A tyrosine on a beta strand lies at the heart of this binding site, with a second tyrosine beside it and charged residues around it. The target is an ArsR family transcriptional regulator, and the binder is a nanobody.

The target sequence is: MIEHPGVEDVSVQQVLEALADPARRKVVHTLAHAASPLSCGSFDLPVGRSTSSHHFTVLRQAGLVRQYYIGTTKMNALRSEELERRFPGLLSAVVAAADAEAHQGGGAARGT

The starting nanobody is: EVQLVESGGGLVQAGGSLRLSCAASGFTLEDYQNDWYRQAPGKQRVVVASILDPEFRYYSNSVKGRFTISRDNAKNTVYLQMNSLKPEDTAVYYCAAIDVDDDDGEYDYWGQGTQVTVSS

Numbering runs sequentially along each chain, not by an antibody scheme. All structures and binding outcomes here are computed, and none is measured.

That central target tyrosine is Y69, which the binder's Q33 and I98 rest against. Each candidate makes replacements in the working design, the best binder so far.

In the binder's CDR3 loop, V100 touches target Q67 and forms a backbone hydrogen bond with target K74, while Y107 has no steady partner. Could V100H with Y107N tighten the hold? No, the predicted hold is looser. No reliable binding arrangement emerges, perhaps because histidine fits the valine's space poorly.

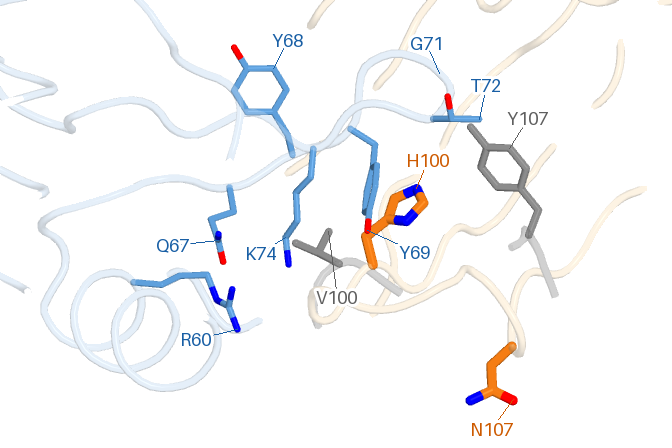
V100H and Y107N are overlaid on the earlier pose near target Q67, G71 and K74, with old side chains gray, new ones orange and target residues blue. These views use one predicted model apiece and draw its polar contacts as dashes; the description keeps to bonds found in a majority of the models.

In CDR2, L52 lies against target H4 and R66. Is L52W, together with V100I beside target Q67, likely to strengthen binding? No, it is predicted to weaken it. The binder's placement becomes uncertain, and since both side chains grow, crowding is plausible.

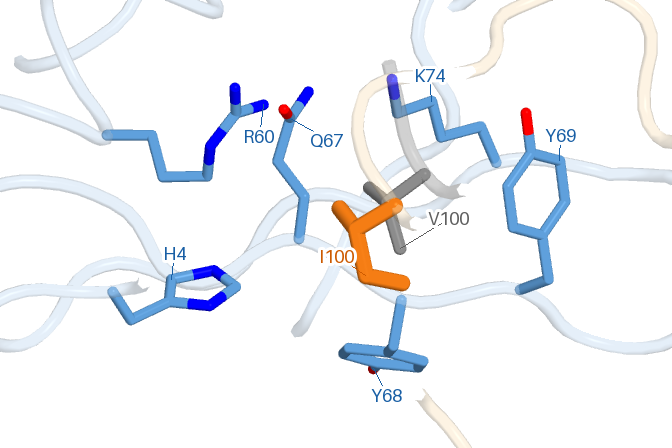
V100I is shown near target H4, Q67 and K74.

E30, in CDR1, makes no lasting contact. Are E30S and V100T, again at target Q67, tolerated without loss of affinity? No, modelled affinity falls, and the binder docks unconvincingly. Threonine is shaped like valine but is polar, so the spot may prefer a greasy group, though E30S could also contribute.

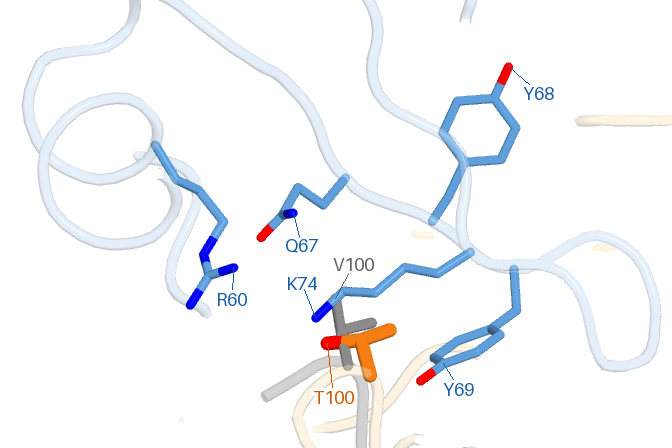
V100T is overlaid on the earlier pose near target Q67 and K74.

The binder's D101 forms a salt bridge with target R60, and D102 makes a backbone hydrogen bond to target Y69. Do D101A and D102S leave binding unchanged? No, predicted binding rises sharply, and this becomes the working design. A101 only grazes the target, while S102 keeps the Y69 bond and adds a backbone bond to target K74. Binder V100 shifts from target Q67 to E3. Shedding two negative charges may let this very acidic loop settle near E3, outweighing the lost salt bridge.

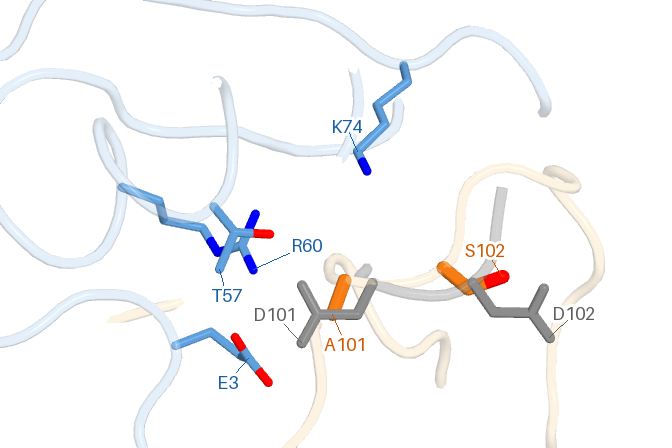
D101A and D102S are shown with target E3, R60 and K74.

Binder E55 touches target E82 and pairs with target R85, while F56 leans on target R66 and Y68. Could E55D with F56M give a firmer grip? No, the computed grip is far looser. D55 loses its contacts, M56 keeps only Y68, and binder L52 slips off target H4 and R66. Shorter reach and a missing ring may together unseat CDR2.

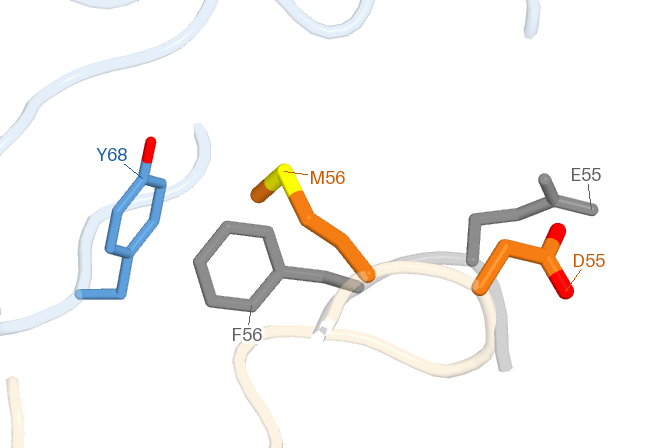
E55D and F56M are shown near target Y68, with the old binder overlaid on the new pose.

Binder S50 brushes target Y69, and D99 sits near the like-charged target E3. Are S50P and D99K likely to strengthen binding? No, they are expected to weaken it greatly. No dependable complex forms. Lysine should complement E3, but proline may distort the backbone, and the two effects cannot be separated.

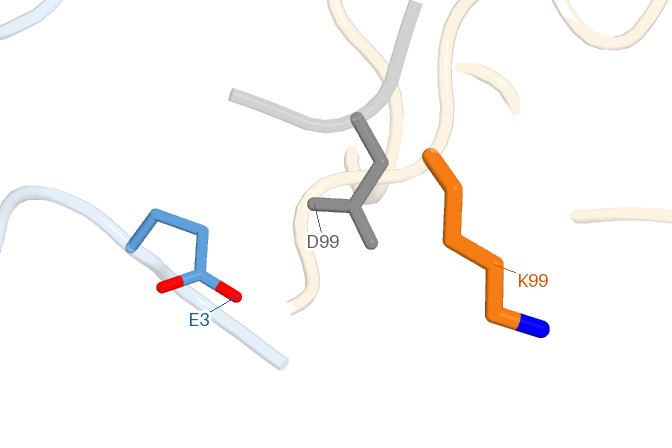
D99K is overlaid on the earlier pose beside target E3.

Binder D103 forms a salt bridge with target K74 and a hydrogen bond with target S53. Is D103G tolerated alongside L52F, at the contact with target H4 and R66? No, much predicted affinity is lost. The binder finds no clear position, possibly because glycine removes an anchor or the ring crowds CDR2.

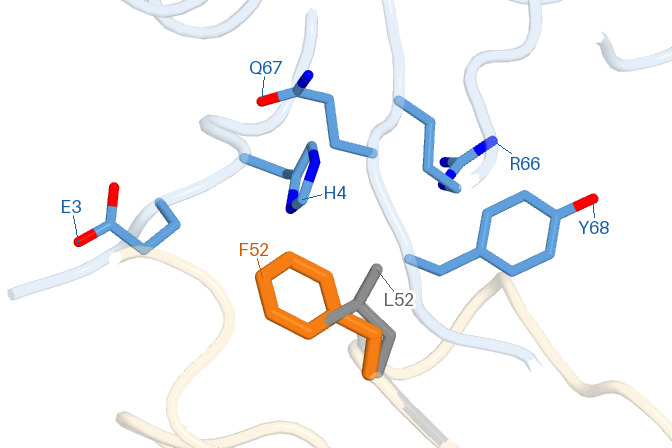
L52F is overlaid on the earlier pose near target H4, R66 and Y68.

The binder's F56 covers target R66 and Y68, and its Y58 covers target I70. Do F56Y and Y58V leave binding as it is? No, modelled binding drops steeply, and the pose is unreliable. The added hydroxyl may be hard to accommodate, or valine too short to reach I70.

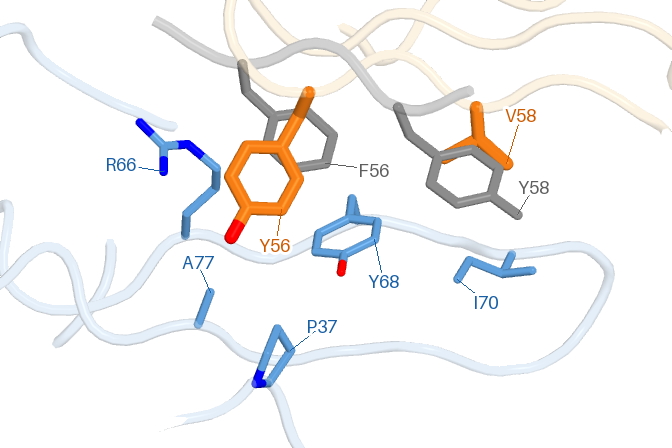
F56Y and Y58V are shown with target R66, Y68 and I70.

Could L52H and Y58S, replacing the side chains against target H4, R66 and I70, tighten the hold? No, the predicted hold is much looser. No trustworthy contacts remain to inspect, but polar groups probably substitute poorly for these packing surfaces.

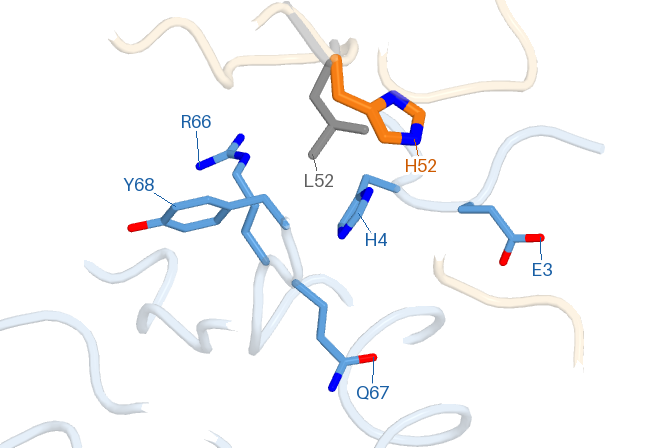
L52H is overlaid on the earlier pose near target H4 and R66.

Binder S102 makes backbone bonds to target Y69 and K74, and Y107 now hydrogen-bonds to the backbone of target G71. Are S102L and Y107F likely to strengthen binding? No, they are predicted to be about neutral and are not kept. L102 retains both bonds, which suggests its side chain matters little. F107 merely skims G71, so that hydrogen bond may be dispensable.

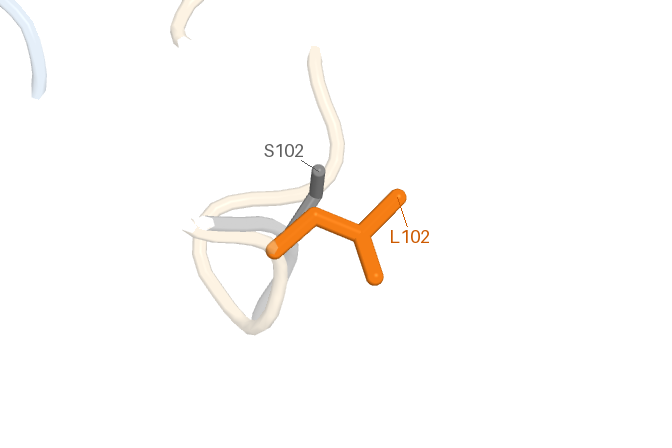
S102L is shown with no target residue close enough to draw.

Binder F56 rests on target R66 and Y68, and I98 on target Y69. Are F56W and I98W tolerated without loss of affinity? No, computed affinity declines. Both tryptophans keep the old partners, with W56 adding target I70 and W98 adding target G71 and T72. The contacts do not explain the loss, a reminder that touching more need not mean fitting better.

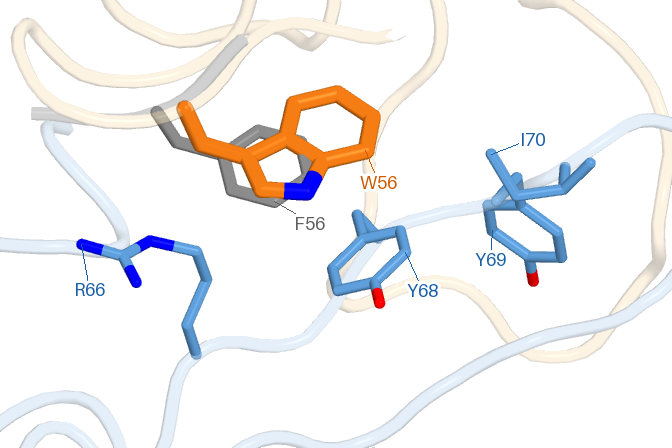
F56W is shown with target R66, Y68 and I70.

Binder D31 lies against target M1 and hydrogen-bonds to its backbone, whereas D108 has no regular partner. Do D31E and D108A leave binding unchanged? No, predicted binding goes up, and both enter the working design. E31 makes the same contacts, A108 makes none, and binder V100 regains target Q67. Longer reach at 31 or less negative charge in CDR3 could be responsible.

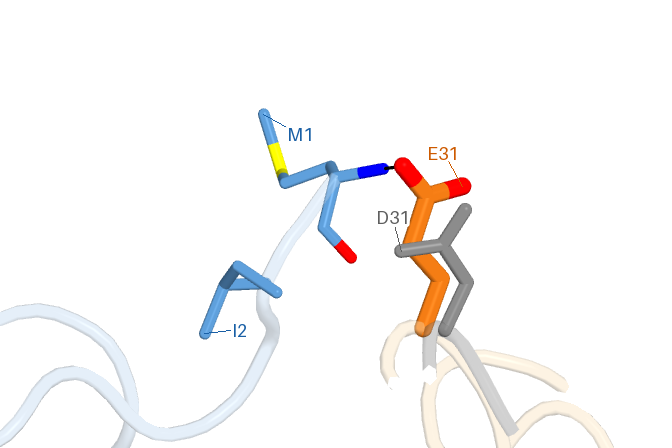
D31E is shown beside target M1 and I2.

Binder Q33 nestles against target Y68 and Y69 and hydrogen-bonds to the Y69 backbone. Could Q33M, with Y58I at the contact with target I70, give a tighter hold? No, the modelled hold is far weaker, with no settled pose. Methionine cannot replace the amide's hydrogen bond, a plausible cause alongside the loss of the ring at 58.

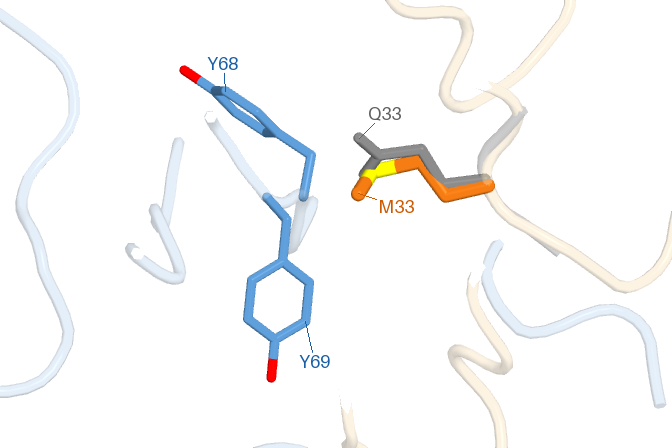
Q33M is overlaid on the earlier pose near target Y68 and Y69.

Binder E31 holds target M1, and V100 now touches target E3 and Q67. Are the reversal E31D and the replacement V100A likely to strengthen binding? No, they are expected to weaken it severely. D31 still touches M1 but loses the hydrogen bond, A100 keeps only its backbone bond, and binder contacts with target I2 and H4 disappear. The shorter side chains seem to let go of the target's N-terminus.

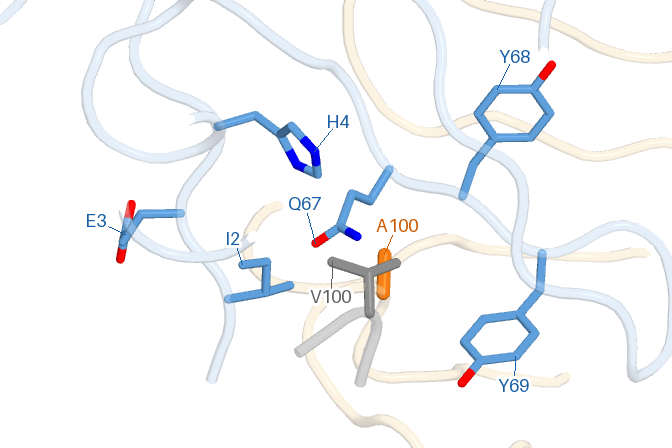
V100A is shown with target E3, H4 and Q67.

Binder L52 still meets target H4 and R66, while R57 has no stable contact. Are L52I and R57M tolerated without loss of affinity? Yes, predicted affinity even improves, and the working design takes both. I52 lies on target R66 and Y68, and M57 stays out of contact. Isoleucine's branching may suit the strand better, although removing the arginine could help indirectly.

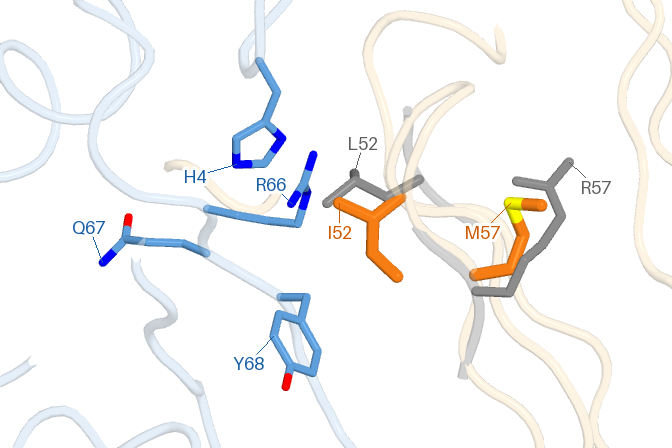
L52I and R57M are shown with target H4, R66 and Y68.

Binder Q33 bonds to the backbone of target Y69, and D103 pairs with target K74. Do Q33R and D103Y leave binding the same? No, computed binding plunges, and no credible arrangement is found. Arginine may be too long for the glutamine's place, and tyrosine cannot form the salt bridge.

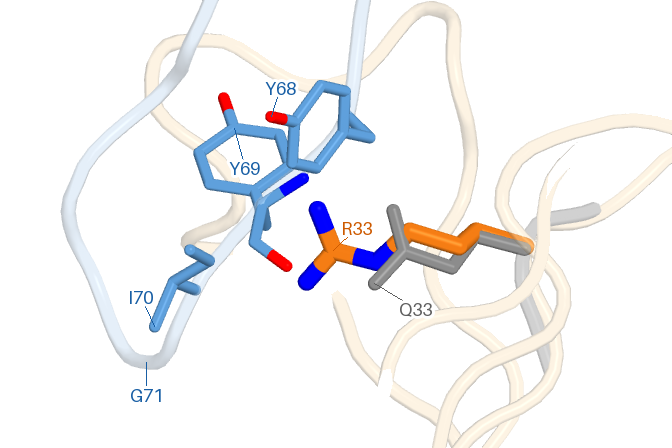
Q33R is overlaid on the earlier pose near target Y68 and Y69.

Binder F56 contacts target R66 and Y68, and V100 sits among target E3, H4 and Q67. Could F56R with V100G tighten the grip? No, the predicted grip is far looser and the placement doubtful. Arginine may repel R66, while glycine leaves no side chain to pack.

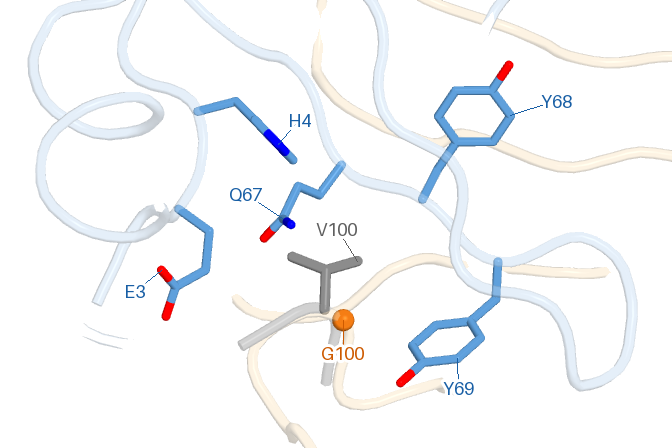
V100G is overlaid on the earlier pose near target E3, H4 and Q67.

Is V100M, among the same target E3, H4 and Q67, likely to strengthen binding when D103P replaces the partner of target K74? No, modelled binding is much weaker. M100 loses Q67, and P103 trades the salt bridge for a backbone bond to target Y69, apparently a poor exchange.

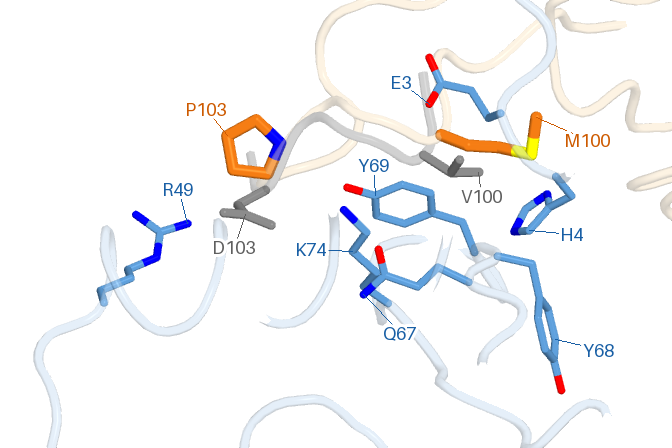
V100M and D103P are shown with target E3, Q67, Y69 and K74.

The best design overall carries D31E, L52I, R57M, D101A, D102S and D108A. It is predicted to bind far better than the start, through a confidently modelled interface.

Its sequence is: EVQLVESGGGLVQAGGSLRLSCAASGFTLEEYQNDWYRQAPGKQRVVVASIIDPEFMYYSNSVKGRFTISRDNAKNTVYLQMNSLKPEDTAVYYCAAIDVASDDGEYAYWGQGTQVTVSS

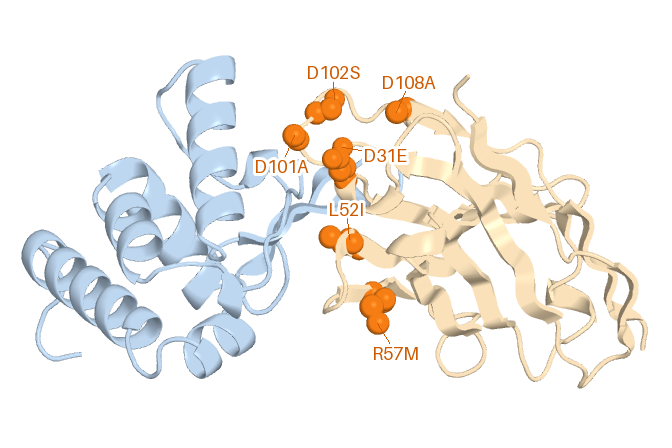
The final complex shows the target in pale blue and the binder in pale orange, with changed side chains as orange spheres.

The predictions favor a binder that covers the target strand from R66 to I70. That means glutamine at binder position 33 to bond to the target backbone, medium aliphatic side chains at 52 and 98, phenylalanine at 56 and tyrosine at 58. They also favor glutamate at 31 against target M1, valine at 100 between the target's N-terminus and Q67, backbone bonds from 100 and 102, and aspartate at 103 facing target K74, with less negative charge elsewhere in CDR3.

They argue against rings at 52, resizing or adding polarity at 100, and giving up the side chains at 33, 56, 58 or 103. Because every candidate changes two positions, each preference remains an inference from paired replacements.